Antibody Fv designs against a Microgenomates plasmid stabilization protein

This site on a plasmid stabilization protein from the Microgenomates group poses a mixed chemical problem. Arginines and lysines crowd its helices, strands and loops, with aromatic, aliphatic and acidic side chains among them, and a binder has to compensate for the water it strips from the charged groups. Nothing here was measured: the structures were computed, and each effect on binding reflects how a prediction model judged the interface.

Target sequence: MAYKIAYHRRVDKFFAHATQKERERIIKHIETIAQNPFTSYTNLSVLTGTLNGFRLRVGNIRVVYELDTKNQIIYVAKINHRGSIYTR

Starting design: VH: EVQLVESGGGLVQPGGSLRLSCAASGFTISDYYMHWVRQAPGKGLEWVASIDTTPPDTYYADSVKGRFTISADTSKNTAYLQMNSLRAEDTAVYYCAREGEDDDDEDDDALEYWGQGTLVTVSS VL: DIQMTQSPSSLSASVGDRVTITCRASQSIYKWLAWYQQKPGKAPKLLIYSASTLQSGVPSRFSGSRSGTDFTLTISSLQPEDFATYYCQQFLSNPSTFGQGTKVEIK

Folding the sequences together gives this model.
């Protein structure tokens, strides 16, 4: 059964300022993952730690999400441009 | 040494207007989400509005949408709440609050710092 | 909009008691919830963020936990300064709603 998707308000803010094409591209990737969340994807890497956390690449955009496997929900926590981590 | 100081509260008649100010020190207001939260006498906390200036976005509770406007003046490091068409149910202490730092490594959403509050009384 | 339902609305307790306050979200909010303490005539004070992370300077007798959409604030041994009203707030989506509050009173 497909996972439900919950978007954090900072992700909704990102979508509000993104182009329609960019927004639709990102959502399509997340919806694909929600259908098969344990499938291997080339643009997906695991976040360090004990969490079910992942980083998805969509062009220059990094999407951070976490899986709640018990309740079958994807929590989309953050969206960053590729260079934002480097400036920390 | 983060400080938030609200001002501009007072007594106003129904239908009137009032502008609240939140003077910030110890941080740059444009780096954080700023919030207004109100509390009617003897009642609980109610989120009213929030603003982020980079990129600029504003959000409002349904109870105030269309009547209240949140804004910020980064040159004065001050947030504002313009309240129009005031009603008796808007009577409350209004708090200004700042979110915690927005950090890639932590999900620390919370209202970390609060001002002392300013009282708005809407009465005929 | 996400509704946050706190229970109980009030409780009476003695110094040394274990106190448990519950906040239920009307939908999944993951761990994006904060707890506040408010004393009469003062601004709220942040206690816990991200459901279970203690804010700096908050005594260790306070703890938070999450089970699905149910969130719990626990005071392990109530102290005289803990008589206050406690609020939760969700941070998943706007409006960033609060629970209605739980007043902890002296028995």
């Amino acid at each position: 059964m497909a996972y439900k998707i919950a978007y954090h308000r900072r992700v909704d803010k990102f979508f509000a300022h993104a182009t329609q094409k960019e927004r639709e591209r990102i959502i399509k990737h997340i919806e694909t993952i929600a259908q098969n969340p344990f499938t291997s994807y080339t643009n997906l890497s695991v976040l360090t730690g004990t969490l079910n956390g992942f980083r998805l690449r969509v062009g220059n955009i990094r999407v951070v999400y976490e899986l709640d496997t018990k309740n079958q929900i994807i929590y989309v926590a953050k969206i960053n441009h590729r260079g934002s981590i480097y400036t920390r | 040494e983060v400080q938030l100081v609200e001002s501009g509260g007072g007594l106003v008649q129904p239908g009137g207007s009032l502008r609240l100010s939140c003077a910030a020190s110890g941080f740059t207001i444009s780096d954080y989400y700023m919030h207004w939260v109100r509390q009617a006498p003897g009642k609980g906390l109610e989120w009213v509005a929030s603003i982020d200036t980079t990129p600029p976005d504003t959000y409002y509770a349904d109870s105030v949408k269309g009547r209240f406007t949140i804004s910020a003046d980064t040159s004065k490091n001050t947030a504002y709440l313009q309240m129009n068409s005031l009603r008796a149910e808007d009577t409350a202490v209004y708090y200004c609050a700042r979110e915690g730092e927005d950090d890639d490594d932590e999900d620390d959403d919370a209202l970390e710092y609060w001002g002392q509050g300013t009282l708005v009384t809407v009465s005929s | 909009d996400i509704q946050m339902t706190q229970s109980p609305s009030s409780l009476s307790a003695s110094v040394g008691d274990r106190v448990t306050i519950t906040c239920r979200a009307s939908q999944s909010i993951y761990k994006w919830l904060a707890w506040y303490q408010q004393k009469p005539g003062k601004a709220p004070k942040l206690l816990i963020y991200s459901a279970s992370t203690l804010q700096s300077g908050v005594p260790s007798r306070f703890s938070g936990s999450r089970s699905g959409t149910d969130f719990t604030l626990t005071i392990s041994s109530l102290q005289p300064e803990d008589f206050a009203t406690y609020y939760c707030q969700q941070f998943l989506s706007n409006p960033s709603t609060f629970g209605q509050g739980t007043k902890v009173e002296i028995k």

Binder residues carry H: for the heavy chain or L: for the light chain, and target residues have no prefix. Numbering is sequential along each chain.

The first design combined H:P56L, H:D57Q and H:D104Y, and came out about level with the start in the prediction. In CDR-H2, H:Q57 kept the hydrogen bond to H17 but gave up the salt bridge to K13, while position H:56 still only grazed H17. In CDR-H3, H:Y104 traded packing against R88 for contacts with R55 and I85. Gains and losses may have cancelled, and the starting design was retained.

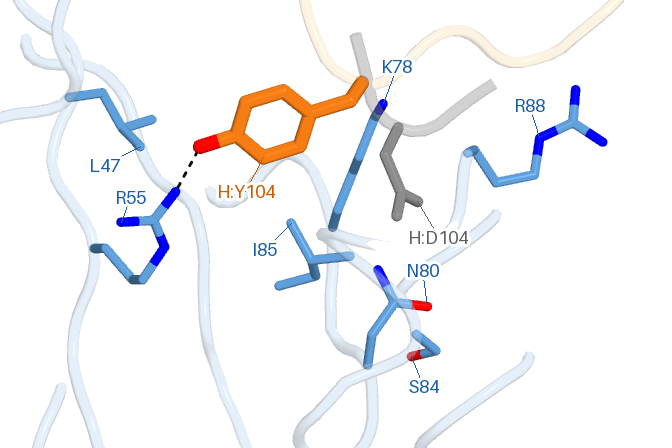
H:D104Y near R55, K78, I85 and R88, with the old side chain gray, the new one orange and target residues blue. Throughout, dashed lines are the polar contacts of just the one model drawn; the text follows the consensus of the predictions, so the two can differ.

With L:L92Y alone, the design was predicted to bind far more weakly. In CDR-L3, L:L92 had made a backbone-to-backbone hydrogen bond with R9. Tyrosine could in principle do the same, but the model found no reliable pose, so the contacts gave no explanation.

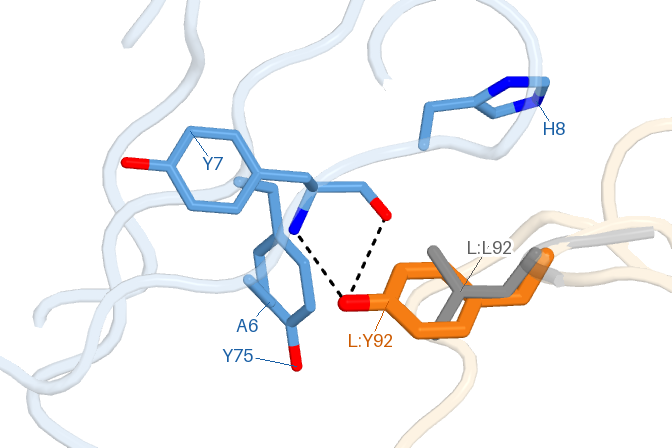
L:L92Y beside A6, Y7, H8 and Y75.

The replacements H:D104E, H:D107T and L:L92F came out ahead in the prediction and were carried forward. L:F92 kept the backbone bond to R9 and added packing against A6, Y7 and H8. Since this ring fitted, tyrosine's hydroxyl may have been the earlier difficulty. H:T107 rested against R10, giving up salt bridges to R10 and K78 but removing a negative charge near E66. H:E104 lost the backbone bond to K78 and made only glancing contacts. No single replacement could be credited.

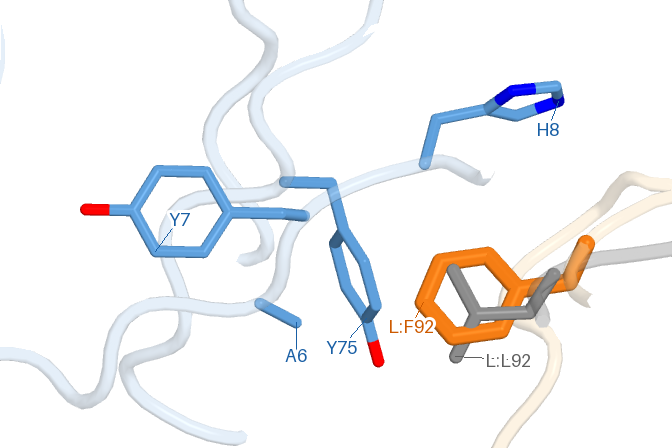
L:L92F with A6, Y7, H8 and Y75.

Next, H:S30R, H:E106T and L:F92D made binding much less likely, by the model, than for the best design so far. H:S30 had had no stable contact, and H:E106 had made a backbone hydrogen bond to K78. Putting a carboxylate where the phenyl ring had packed was a plausible cause, but there was no dependable pose to confirm it.

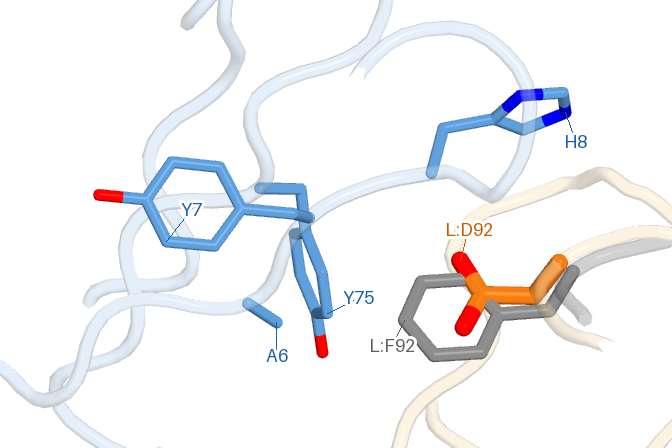
L:F92D near A6, Y7, H8 and Y75.

A design with H:E99Y, H:D103I and H:D105E fell far behind in the prediction and could not be placed with confidence. H:E99 had formed a salt bridge with R9, H:D103 a backbone bond to K78, and H:D105 a salt bridge with R55 alongside packing on L47. Removing acids from a loop facing so many basic residues may have been costly.

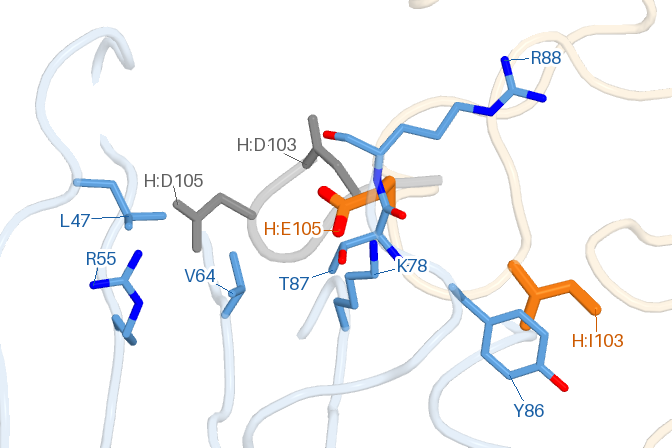
H:D103I and H:D105E laid onto the earlier design's pose, near L47, R55, K78 and R88.

Together, H:D57V, H:E101G and H:D105F gave much weaker predicted binding, again without a trustworthy pose. The original acids had paired with K13, R88 and R55, respectively. Lost charge pairing was a likely reason, although glycine could also have loosened CDR-H3.

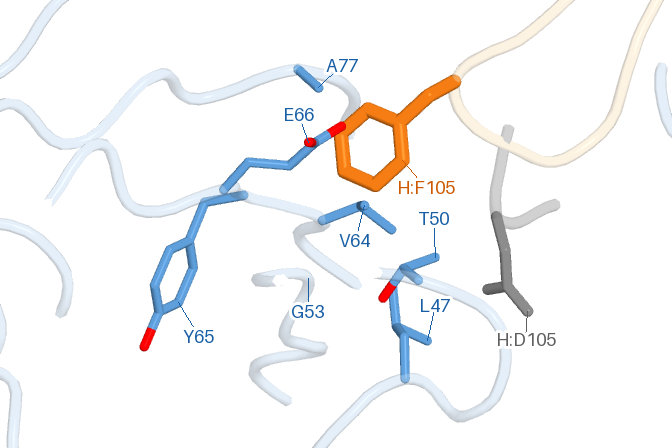
H:D105F laid onto the earlier design's pose, near L47, V64, E66 and A77.

The combination of H:D52A, L:F91W and L:S96L was far less likely to bind, by the model. H:D52 had paired with K13, L:F91 had made backbone bonds to H8 and R9, and L:S96 had brushed R9. Alanine could not keep the salt bridge, and the larger light-chain residues may have crowded R9, but the new pose was too uncertain to tell.

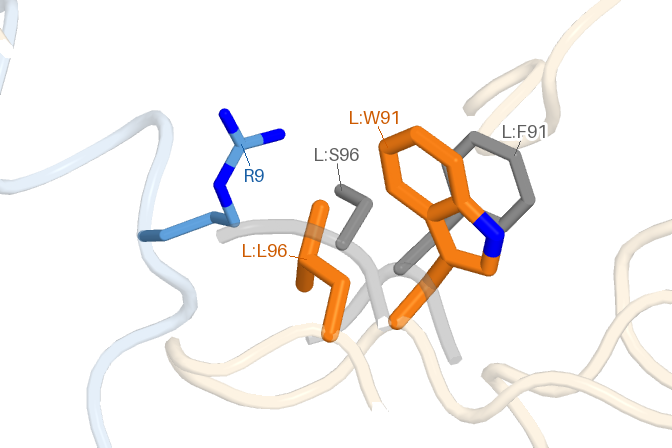
L:F91W and L:S96L around R9.

On its own, H:E106S was predicted to bind more tightly and was kept. Serine preserved the backbone bond to K78, and neighbouring H:T107 gained packing against A77. Glutamate had formed no salt bridge here, so a smaller, neutral residue may have let the loop settle at little cost.

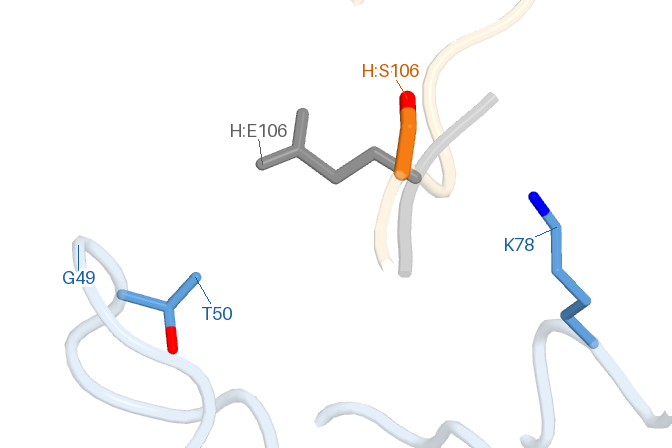
H:E106S beside G49, T50 and K78.

Pairing H:D52S with L:F91I put the design far behind the best so far in the prediction, with no convincing pose. Serine removed the charge that had met K13. Isoleucine, which branches close to the main chain, may have disturbed the backbone bonds to H8 and R9. Their effects could not be separated.

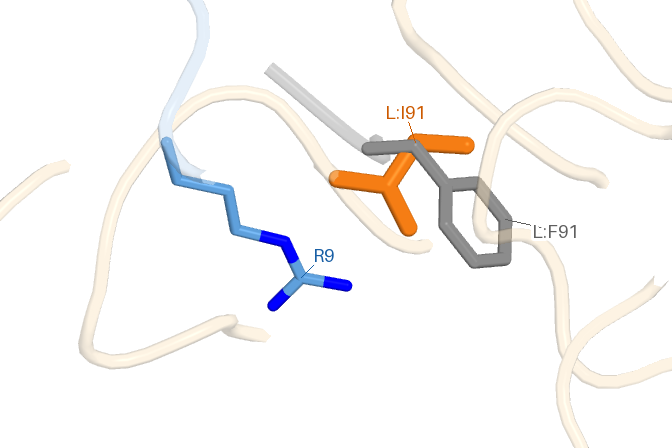
L:F91I next to R9.

With H:D52Y, H:S106E and L:S96W, predicted binding dropped sharply and the model settled on no clear arrangement. These replacements removed an acid paired with K13, undid the favorable serine and introduced bulk near R9. Glutamate at H:106 had been accommodated earlier, which cast more suspicion on the new aromatics.

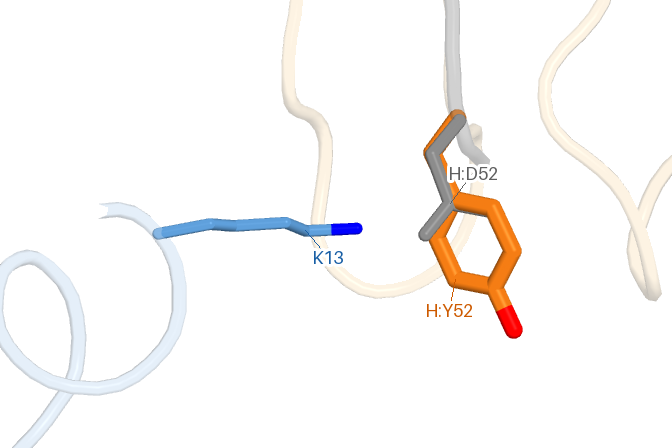
H:D52Y laid onto the earlier design's pose, beside K13.

The design carrying H:Y59W and H:D108Y was more likely to bind, by the model, and became the best so far. H:W59 packed against K13, which tyrosine had scarcely reached, perhaps because the broader ring better covered the lysine's hydrocarbon stem. Position H:108 remained in marginal contact with R10. Elsewhere, H:D109 lost its salt bridge to R10, so the gain came with trade-offs and could not be assigned to either replacement.

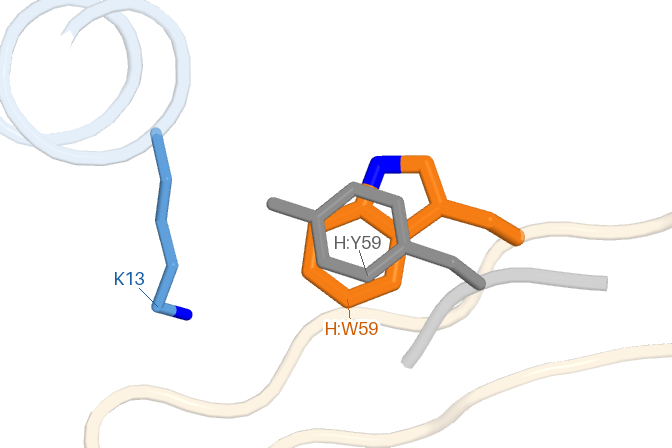
H:Y59W alongside K13.

Introducing H:Y32Q, H:D52W and L:S93T weakened predicted binding. H:W52 still packed against K13 but lost the salt bridges to K13 and R88, and H:P55 lost its hold on K13 and H17. The other replacements involved only faint contacts, which suggested that disruption of CDR-H2 was the main cost.

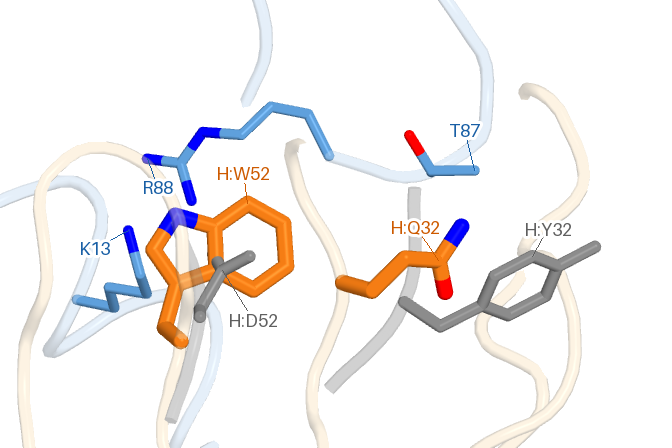
H:D52W and H:Y32Q with K13, T87 and R88.

The set H:Y32R, L:Y30W and L:S96T moved ahead in the prediction and was carried forward. In CDR-L1, L:W30 kept the hydrogen bond to E66 and extended its packing from E66 and Y75 to L67 and D68, although L:R66 lost its salt bridge to D68. H:R32 and L:T96 only skimmed R88 and R9, like their predecessors. Wider coverage by the indole was the likeliest explanation, though it was not tested alone.

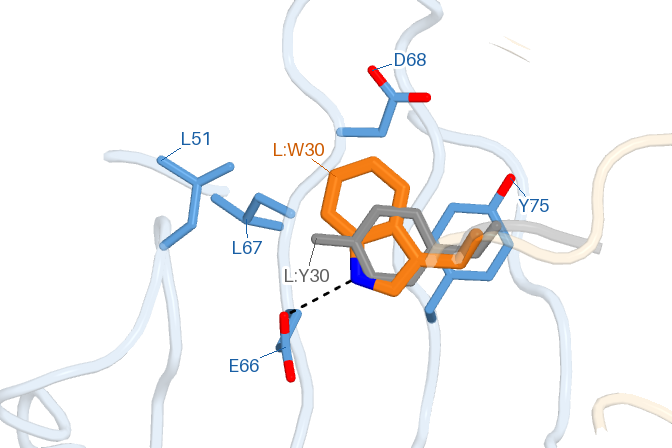
L:Y30W among L51, E66, L67, D68 and Y75.

After L:F91Y and L:N94L, the model rated binding much less likely and offered no reliable pose. L:F91 had made backbone bonds to H8 and R9, and L:N94 had lain against R9. An added hydroxyl or a nonpolar replacement for the amide may have upset the fit around that arginine.

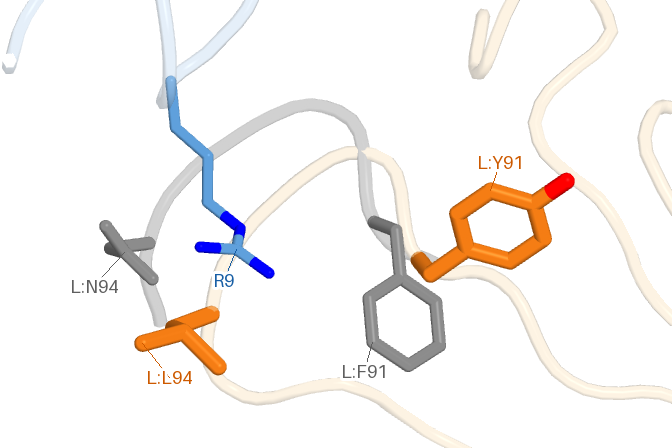
L:F91Y and L:N94L around R9.

A design with H:D57V and H:E104D came out behind in the prediction. H:D104 kept glutamate's packing and salt bridge with R62. H:V57, however, lost the salt bridge to K13 and the contacts with H17, and H:P55 also let go of K13. That pointed to valine as the probable cause.

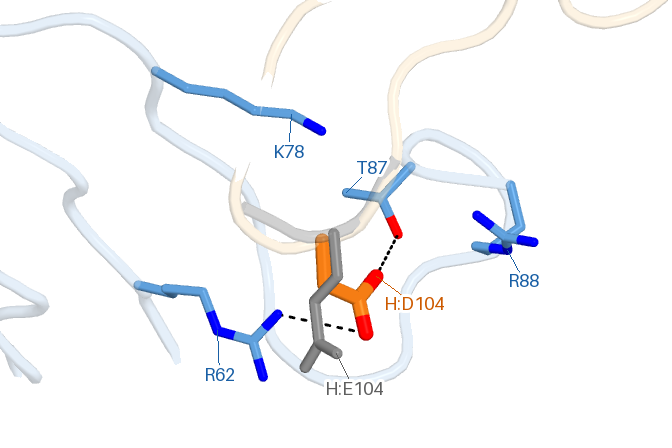
H:E104D near R62, K78, T87 and R88.

The best design overall carried H:Y32R, H:Y59W, H:D104E, H:E106S, H:D107T, H:D108Y, L:Y30W, L:L92F and L:S96T. It was predicted to bind far more tightly than the start, with a confidently modelled interface.

Final design: VH: EVQLVESGGGLVQPGGSLRLSCAASGFTISDRYMHWVRQAPGKGLEWVASIDTTPPDTWYADSVKGRFTISADTSKNTAYLQMNSLRAEDTAVYYCAREGEDDEDSTYDALEYWGQGTLVTVSS VL: DIQMTQSPSSLSASVGDRVTITCRASQSIWKWLAWYQQKPGKAPKLLIYSASTLQSGVPSRFSGSRSGTDFTLTISSLQPEDFATYYCQQFFSNPTTFGQGTKVEIK

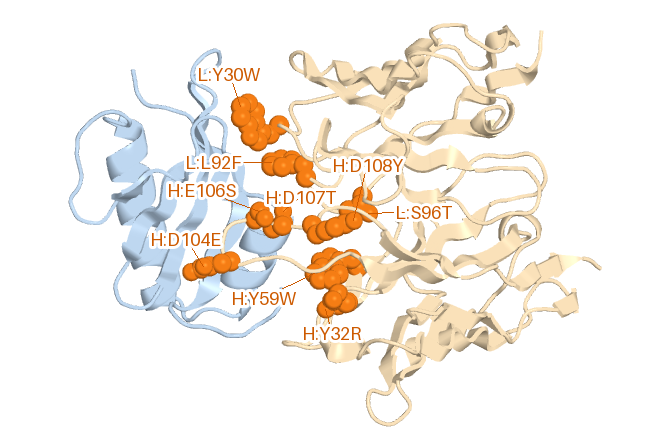
The whole final complex, with the target pale blue, the binder pale orange and side chains that differ from the start as orange spheres.

The predictions favor heavy-chain acids that have definite basic partners: H:D52 and H:D57 at K13, H:E99, H:D102 and H:D109 around R9 and R10, and H:E104 and H:D105 toward R62 and R55. Acid was not needed throughout CDR-H3, since serine was preferred at H:106 and neutral residues were accepted at H:107 and H:108.

They also favor aromatic packing, with tryptophan at H:59 against K13, tryptophan at L:30 across E66 to D68 and Y75, and phenylalanine at L:92 against A6 to H8. The backbone bonds from L:91 and L:92 to the H8 and R9 segment appear worth preserving. The predictions argue against tyrosine at L:92 and, less directly, against aspartate there, replacing L:F91 or removing the acids at H:52, H:57, H:99 and H:105, all of which were tried only alongside other replacements.